# Design review of a minibinder against ribonuclease H

The target was ribonuclease H from Neognathae.

Target sequence: MIQELESQGAVSKTHSPFNSPIMPVRKSDGEWRLTVDYRGLNEVTPSLSAAVPDMLELQCELESKAERWYATIDIANVFFSIPLAAECRPQFAFTWRAVQYTWKRLPQGWKYSPIICHGLIQAALEKGEALEHLQYINDIIVWGNTAMEMFEKGEKIIQILLEAGFAIKKSKVKVPGGKMARWMESDSH

Starting binder sequence: MNAEKVIGLLHMLYNLFEAESPSMASLINDALSKLIDELYDDYKKEVEEEIASGSSDSEKIKKDFEEFEKEYKKIKKKMKERKKRQ

Folding the sequences together gives this model.
């Protein structure tokens, strides 16, 4: 696992005065997965109250639009798409088999990683002047009274995200009263 | 909430990312600026609630917040200057 992360450019060897402990996590298949325990680093502040929309508020918004055309857009590999500055990397260091490593990309398990991901995507959509949408971290939802209206909003968002350097994993469409269908299957970055 | 830790987080967020392009640098600066403003608002609200509850440490809490506020203003100025260079 650590060798795969290093070969993918997600971690690198380091010499840091900071170090977070490794915490084994048991997977549902019975295998152990090692994760970095950032609880010490996470204790600095409480969760930011307005950084990410409340899930209940999103659900209410979606229910009010139930009789419309919908598209969902799922952004691929967002965490690994966001490089950490070299001067910030020492703070995320951890030790594996007597060798110290740190992240080169936004680390998973850090309290603020999903918040930063959400904010970065939000900033890209605002700068690109995205049409009406809802966003929750790496998931985006658009809608319209017609298929054309919905597709226009979705295509604009996809264009903005690709130009900003994000990759799209999947997009799905729901017709009024119908089932979800695939709109875009494998538009890799 | 401890002022020293919140100041540390403030500086960490300012330095968090190294953009590969000018357009990405602008996006990062905008996103982090909003996040830092939310951190400021949340900490301020927590401080105001603690003081309103009649905490015996009110004077220390006010001094700690003033120290944080100085660092917040420095960081916001640096971010504004960084944006101009982009």
């Amino acid at each position: 696992m650590i060798q795969e992360l290093e070969s993918q450019g997600a971690v690198s060897k380091t010499h840091s005065p900071f170090n977070s402990p490794i915490m084994p996590v048991r997977k549902s298949d019975g295998e152990w997965r090692l994760t970095v325990d950032y609880r010490g680093l996470n204790e600095v502040t409480p969760s930011l109250s307005a950084a990410v929309p409340d899930m209940l508020e999103l659900q209410c918004e979606l229910e009010s639009k139930a009789e419309r055309w919908y598209a969902t857009i799922d952004i691929a590999n967002v965490f690994f798409s966001i490089p950490l500055a070299a001067e910030c990397r020492p703070q995320f260091a951890f030790t594996w088999r007597a060798v110290q490593y740190t992240w080169k990309r936004l680390p998973q398990g850090w309290k603020y990683s999903p918040i930063i991901c959400h904010g970065l995507i939000q900033a890209a959509l605002e700068k690109g002047e995205a049409l009406e949408h809802l966003q929750y971290i790496n998931d985006i939802i658009v809608w319209g009274n017609t298929a054309m209206e919905m597709f226009e909003k979705g295509e604009k968002i996809i264009q903005i995200l690709l130009e900003a350097g994000f990759a799209i994993k999947k997009s799905k469409v729901k017709v009024p009263g119908g089932k979800m269908a695939r709109w875009m299957e494998s538009d890799s970055h | 909430m401890n002022a020293e830790k919140v100041i540390g987080l403030l500086h960490m967020l300012y330095n968090l990312f190294e953009a590969e392009s000018p357009s990405m640098a602008s996006l990062i600066n905008d996103a982090l600026s909003k996040l830092i403003d939310e951190l400021y608002d949340d900490y301020k609200k927590e401080v105001e609630e603690e003081i309103a509850s009649g905490s015996s440490d009110s004077e220390k809490i006010k001094k700690d917040f003033e120290e944080f506020e100085k660092e917040y203003k420095k960081i916001k100025k640096k971010m504004k200057e960084r944006k101009k260079r982009q």

All structures were predicted, and every effect on binding comes from a computed interface score rather than a measurement.

## The first half of helix 2

The first mutant, L27F+K34N, had lower predicted affinity than the starting design. In the binder's second helix, Leu27 had rested against target Leu120, Ala123 and Ala124, while Lys34 had formed a salt bridge with target Glu126. The mutant could not be placed reliably, so its contacts were unknown. Phenylalanine may have been too bulky for that stretch of target helix, and neutral asparagine cannot form a salt bridge, but the two effects could not be separated. The starting sequence remained the working design.

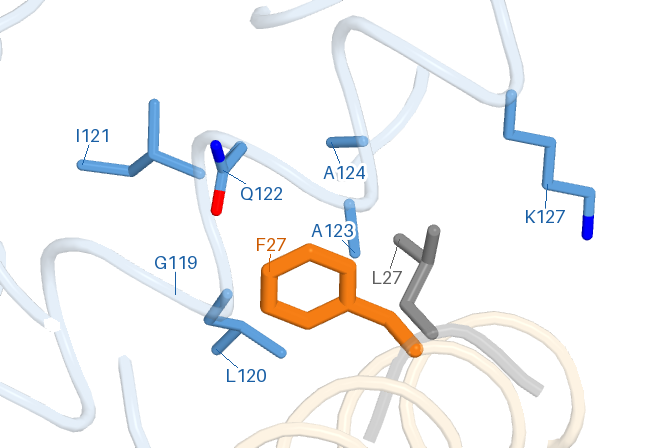
L27F, with the mutant laid onto the earlier design's pose, shows the old side chain in gray, the new one in orange and target residues, including Leu120, Ala123 and Ala124, in blue. Throughout, dashed lines are the polar contacts of just the one model drawn; the description keeps to bonds found in a majority of the models.

M24F left predicted affinity essentially unchanged. Binder Met24, near the start of helix 2, had only grazed target Ala164, whereas phenylalanine lay against target Ser81, Gly165 and Phe166. Elsewhere, binder Phe17 gained contact with target Pro83, and binder Glu18 lost its hydrogen bond to the backbone of target Ala86. The gains and the loss may have offset each other. Methionine was retained.

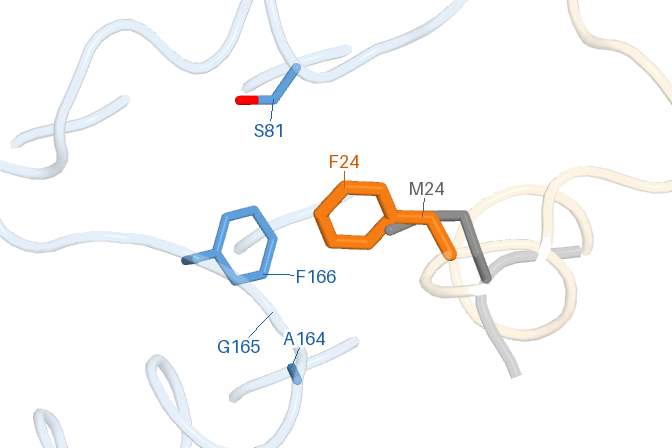
M24F is shown with target Ser81, Ala164, Gly165 and Phe166.

## Helix 1, the following loop and the face of helix 2

With M12F, predicted affinity increased. Binder Met12 in helix 1 had contacted only target Trp110. Phenylalanine kept that partner and also reached target Cys88, Gln91 and Phe92, while binder Leu32 and Leu39 gained contacts with target Ile116 and Pro46, respectively. A broad, rigid ring probably filled this partly aromatic patch more completely than a flexible methionine. This mutant became the working design.

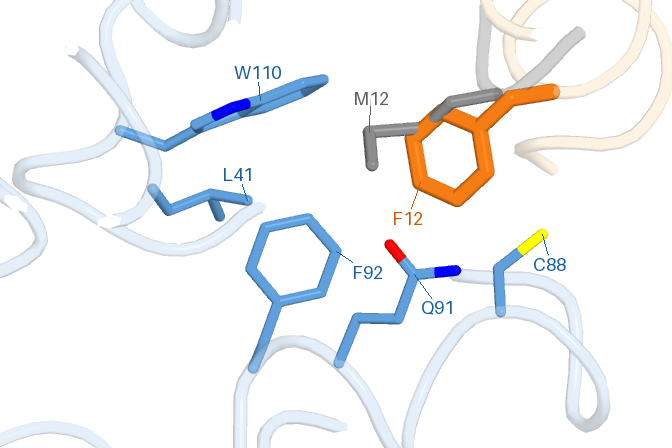
M12F is shown among target Cys88, Gln91, Phe92 and Trp110.

E18Y+L35W was far inferior by the score and was set aside. In the working design, the binder's loop residue Glu18 lay against target Leu84 and Ala85, shared a backbone hydrogen bond with Pro83 and formed a salt bridge with Arg89. Binder Leu35 in helix 2 sat among target Leu48, Tyr112 and Ile116. No dependable model of the mutant complex emerged. Tyrosine removed the charge needed for the salt bridge, and tryptophan may have crowded a site suited to a smaller side chain; either or both could have been responsible.

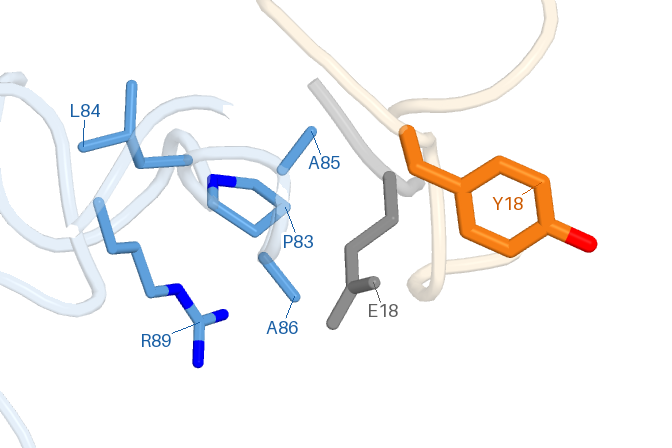
E18Y appears beside target residues Pro83 to Ala86 and Arg89.

The L27W mutant was expected to be a much weaker binder than the working design. Binder Leu27 had been touching target Ala123 and Ala124, and with tryptophan the binder's position became uncertain. Alanines let a neighbouring helix approach closely, so there may have been too little room for an indole ring. Leucine was kept.

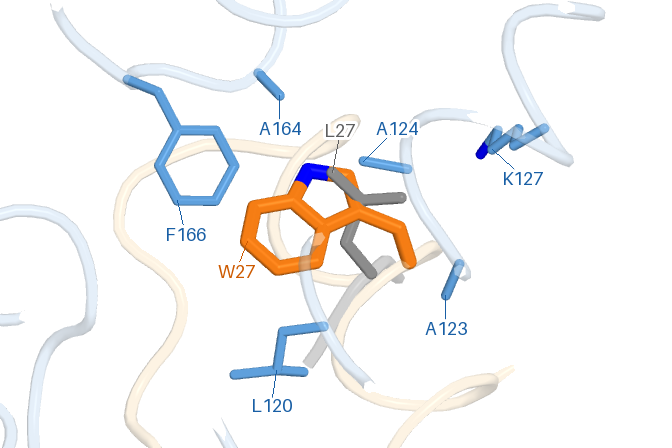
L27W is drawn with target Leu120, Ala123, Ala124 and Phe166.

L16V sharply decreased predicted affinity and was not adopted. Binder Leu16, in the loop after helix 1, had nestled against target Leu84, Cys88 and Trp110 while its backbone formed a hydrogen bond with that of target Ala85. The mutant's contacts could not be assigned with confidence. Valine is also hydrophobic, but it is shorter and branches next to the backbone, so it may have lacked the reach or disturbed the loop's shape.

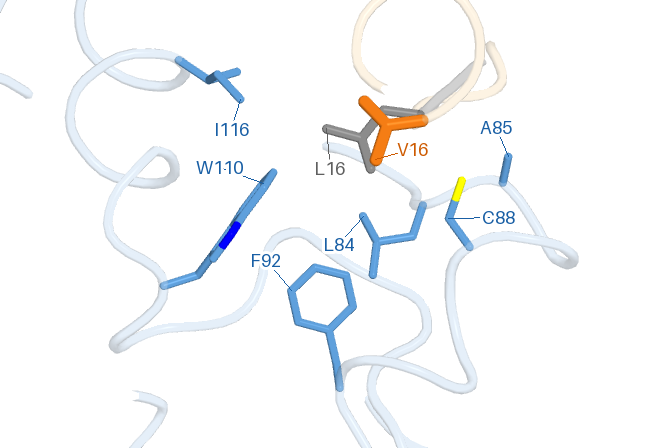
L16V is shown with target Leu84, Ala85, Cys88 and Trp110.

For L27K, predicted affinity was far lower, and leucine again stayed. The substitution put a charged group where binder Leu27 had met the methyl groups of target Ala123 and Ala124, and no reliable binding arrangement was found. The cost of burying a charge, perhaps with repulsion from nearby target Lys127, was a plausible cause. Together with the aromatic substitutions here, this suggested a need for both moderate size and nonpolar character.

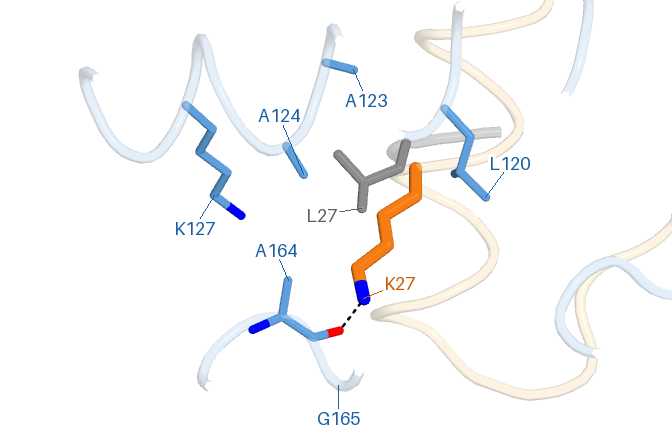
L27K appears near target Leu120, Ala123, Ala124 and Lys127.

E18I+L39F was inferior to the working design by the score. Binder Glu18 had engaged target Pro83 to Ala85 and Arg89, and binder Leu39, late in helix 2, had leaned on target Pro46 and Leu48. The mutant complex was too uncertain to interpret. Both mutants that replaced Glu18 gave up its charge and fared worse, but each carried a second substitution, and here the larger ring at position 39 could equally have been the cause. Neither substitution was carried forward.

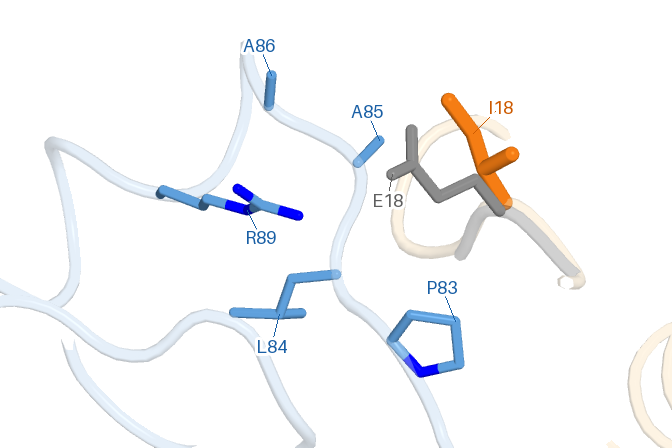
E18I is drawn with target Pro83, Leu84, Ala85 and Arg89.

F12S caused a large decrease in predicted affinity. The ring of binder Phe12 had spanned target Cys88, Gln91, Phe92 and Trp110, and the serine mutant had no well-defined placement. A small polar side chain would presumably leave most of this patch uncovered. The order of phenylalanine, then methionine, then serine fitted a preference for ample hydrophobic surface, and Phe12 was retained.

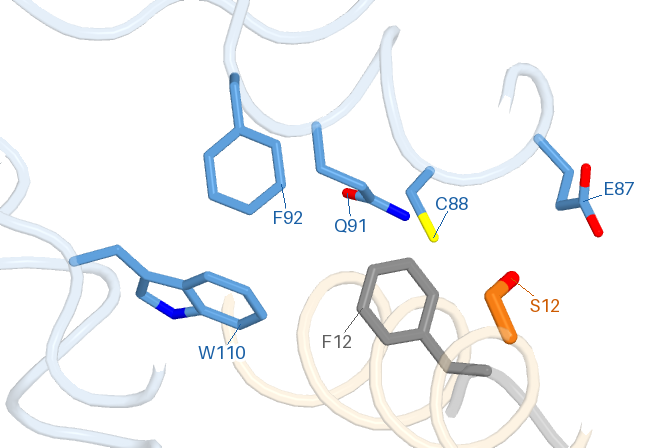
F12S is shown facing target Cys88, Gln91, Phe92 and Trp110.

## The edges of the interface

A19P+D42E was superior by the score and became the working design. In the binder's loop, proline only brushed target Pro83, as alanine had. Toward the end of helix 2, binder Asp42 had touched target Leu48 and formed hydrogen bonds with the backbone and side chain of Ser49. Glu42 kept only the Leu48 contact, and binder Leu39 lost its own contact with that residue. These contacts did not explain the gain. Proline may have stiffened the loop, and glutamate generally suits a helix better than aspartate, but neither was tested alone.

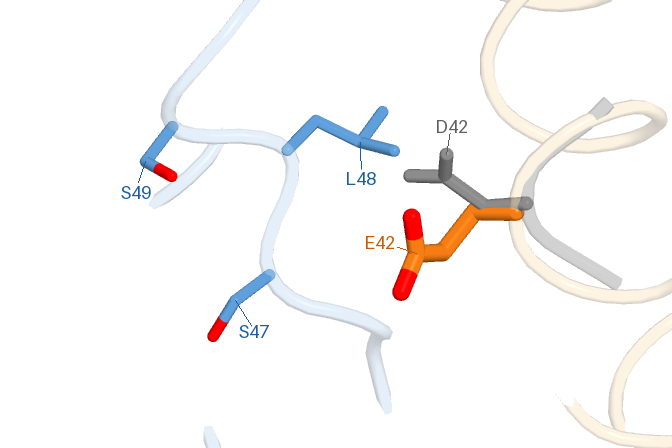
D42E appears alongside target Ser47, Leu48 and Ser49.

G8Y+E69L gave lower predicted affinity and was dropped. Binder Gly8 in helix 1 had made no consistent contact with the target, whereas tyrosine formed a hydrogen bond with target Gln91. Binder position 69, in helix 3, had no lasting target partner as either glutamate or leucine. The contacts offered no reason for the decline, although an exposed hydrogen bond often adds little because water competes for it.

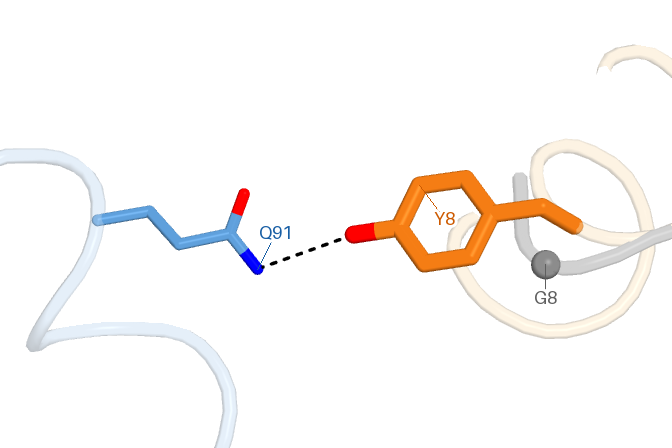
G8Y is shown with target Gln91.

## The surface around target Tyr112 and Leu48

L35I made no appreciable difference to predicted affinity. Like the leucine before it, binder Ile35 touched target Tyr112 and Ile116, but it exchanged Leu48 for Ile115. Binder Glu38 also gained contact with target Ala50, while binder Glu42 lost target Leu48. The site appeared to accept either aliphatic shape, and the working design kept leucine.

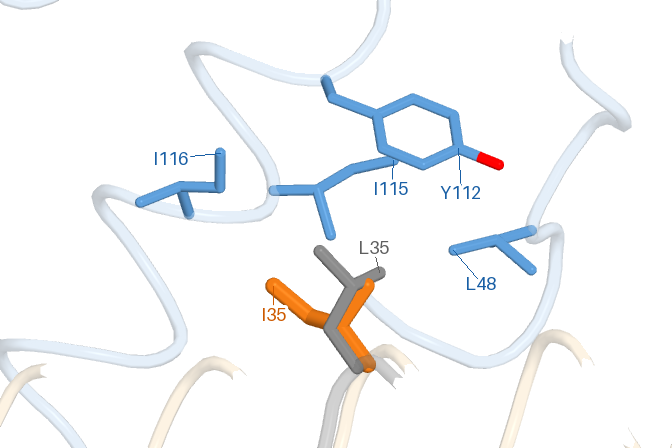
L35I is drawn among target Leu48, Tyr112, Ile115 and Ile116.

The L9F mutant was expected to be a stronger binder. Binder Leu9 in helix 1 had contacted target Thr45 and Tyr112, and phenylalanine added Pro46 and Trp110. Binder Leu39 regained target Leu48, and binder Glu42 formed a hydrogen bond with target Ser49. In exchange, binder Leu13 lost target Tyr112, and binder Leu35 lost target Leu48 and Ile116. A ring seated among proline and aromatic side chains probably outweighed those losses. Phe9 joined the working design.

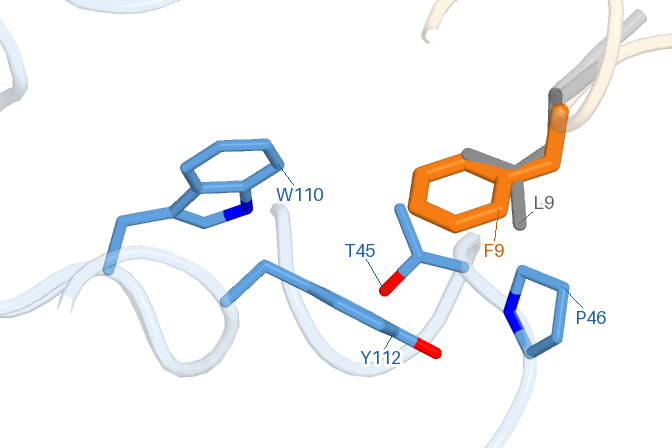
L9F is shown with target Thr45, Pro46, Trp110 and Tyr112.

With L39P, predicted affinity was much lower. Binder Pro39 still touched target Leu48, as leucine had, but the surrounding contacts shifted. Binder Phe9 and Leu35 picked up target Leu48, while binder Met1, Leu35 and Glu42 lost target Pro46, Tyr112 and Leu48, respectively. Proline lacks the backbone amide hydrogen that a helix relies on, so distortion of helix 2 was a likely explanation. Leu39 stayed.

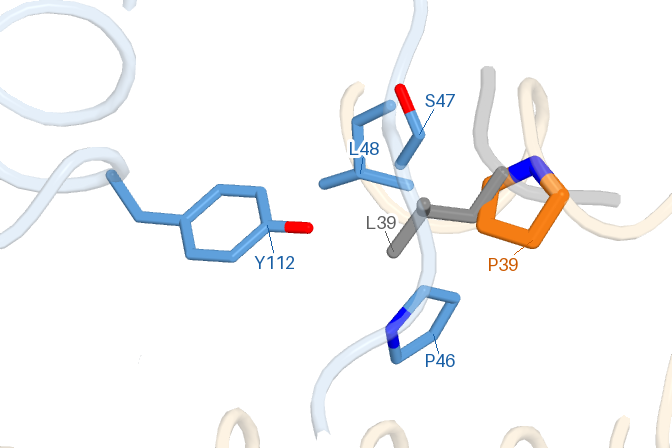
L39P appears with target Pro46, Ser47, Leu48 and Tyr112.

## The surface around target Ile82 and Ile116

I28L increased predicted affinity and was carried forward. Binder Ile28 in helix 2 had only skimmed target Ile82 and Leu120, whereas leucine settled against both, with no contact changes elsewhere. The two side chains are the same size, but leucine branches farther from the backbone. That shape probably brought its methyl groups closer to this hydrophobic pair, and its greater preference for helices may also have helped.

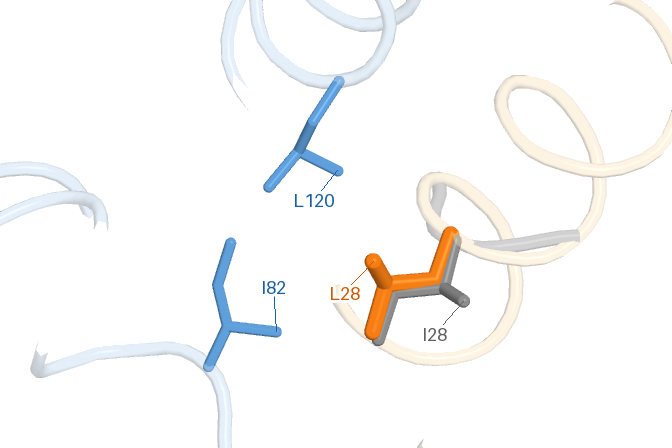
I28L is drawn next to target Ile82 and Leu120.

F17G+L35I had higher predicted affinity and became the working design. Binder Phe17 in the loop had lain against target Ile82, Leu84, Leu106 and Ile116, while glycine made only glancing contact with Pro83 and Ala85. Binder Ile35 kept leucine's contacts with target Tyr112 and Ile115 and added Ile116. Binder Pro19 and Met24 gained packing against target Pro83 and Gly165, respectively, but binder Met1 lost target Thr45 and binder Leu16 lost target Cys88 and Trp110.

The contacts did not readily explain a gain after removing so large a side chain. Glycine may have let the loop adopt a more favorable shape. The earlier neutral result for L35I hinted at a role for F17G, but it predated Phe9 and Leu28, so the credit belonged to the pair.

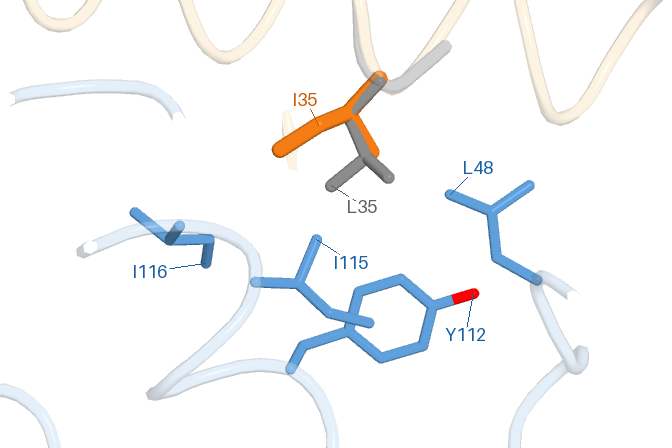
L35I, here paired with F17G, is shown with target Leu48, Tyr112, Ile115 and Ile116.

## The whole interface

The best design combined L9F+M12F+F17G+A19P+I28L+L35I+D42E. It was far superior to the starting design by the score, and its interface was predicted with confidence.

Final binder sequence: MNAEKVIGFLHFLYNLGEPESPSMASLLNDALSKIIDELYDEYKKEVEEEIASGSSDSEKIKKDFEEFEKEYKKIKKKMKERKKRQ

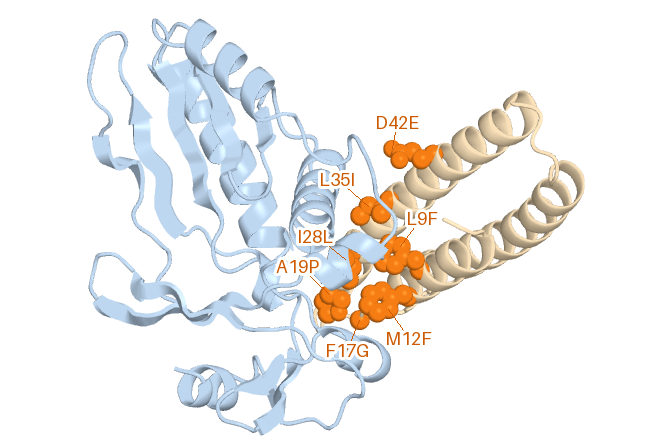
The whole final complex is shown with the target in pale blue, the binder in pale orange and the side chains that differ from the start as orange spheres.

On helix 1, the predictions favored aromatic rings at binder positions 9 and 12. Both phenylalanines met target Trp110, with Phe9 also covering target Thr45, Pro46 and Tyr112, and Phe12 covering target Cys88 and Phe92. In the binder's loop, they favored Leu16 against target Leu84, with its backbone bonded to target Ala85. Binder Gly17 and Pro19 were each supported only as part of a pair.

Along helix 2, the predictions favored medium-sized aliphatic side chains: Leu27 on target Ala123 and Ala124, isoleucine or leucine at position 35 on target Tyr112 and its neighbours, and Leu39 on target Leu48. Leucine was also preferred at binder position 28, although its packing was not evident in the final model, and position 24 accepted methionine or phenylalanine. Polar contacts bordered this face, with binder Lys34 paired to target Glu126 and binder Ser23 and Glu42 hydrogen-bonded to target Ala164 and Ser49, respectively, though their individual value was untested.

The predictions argued most strongly against serine at binder position 12, valine at 16, tryptophan or lysine at 27 and proline at 39. Replacing binder Glu18 or Lys34, or putting aromatics at 35 or 39, was disfavored only in double mutants. Overall, they favored rings around target Trp110 and an unbroken second helix presenting compact hydrophobic side chains.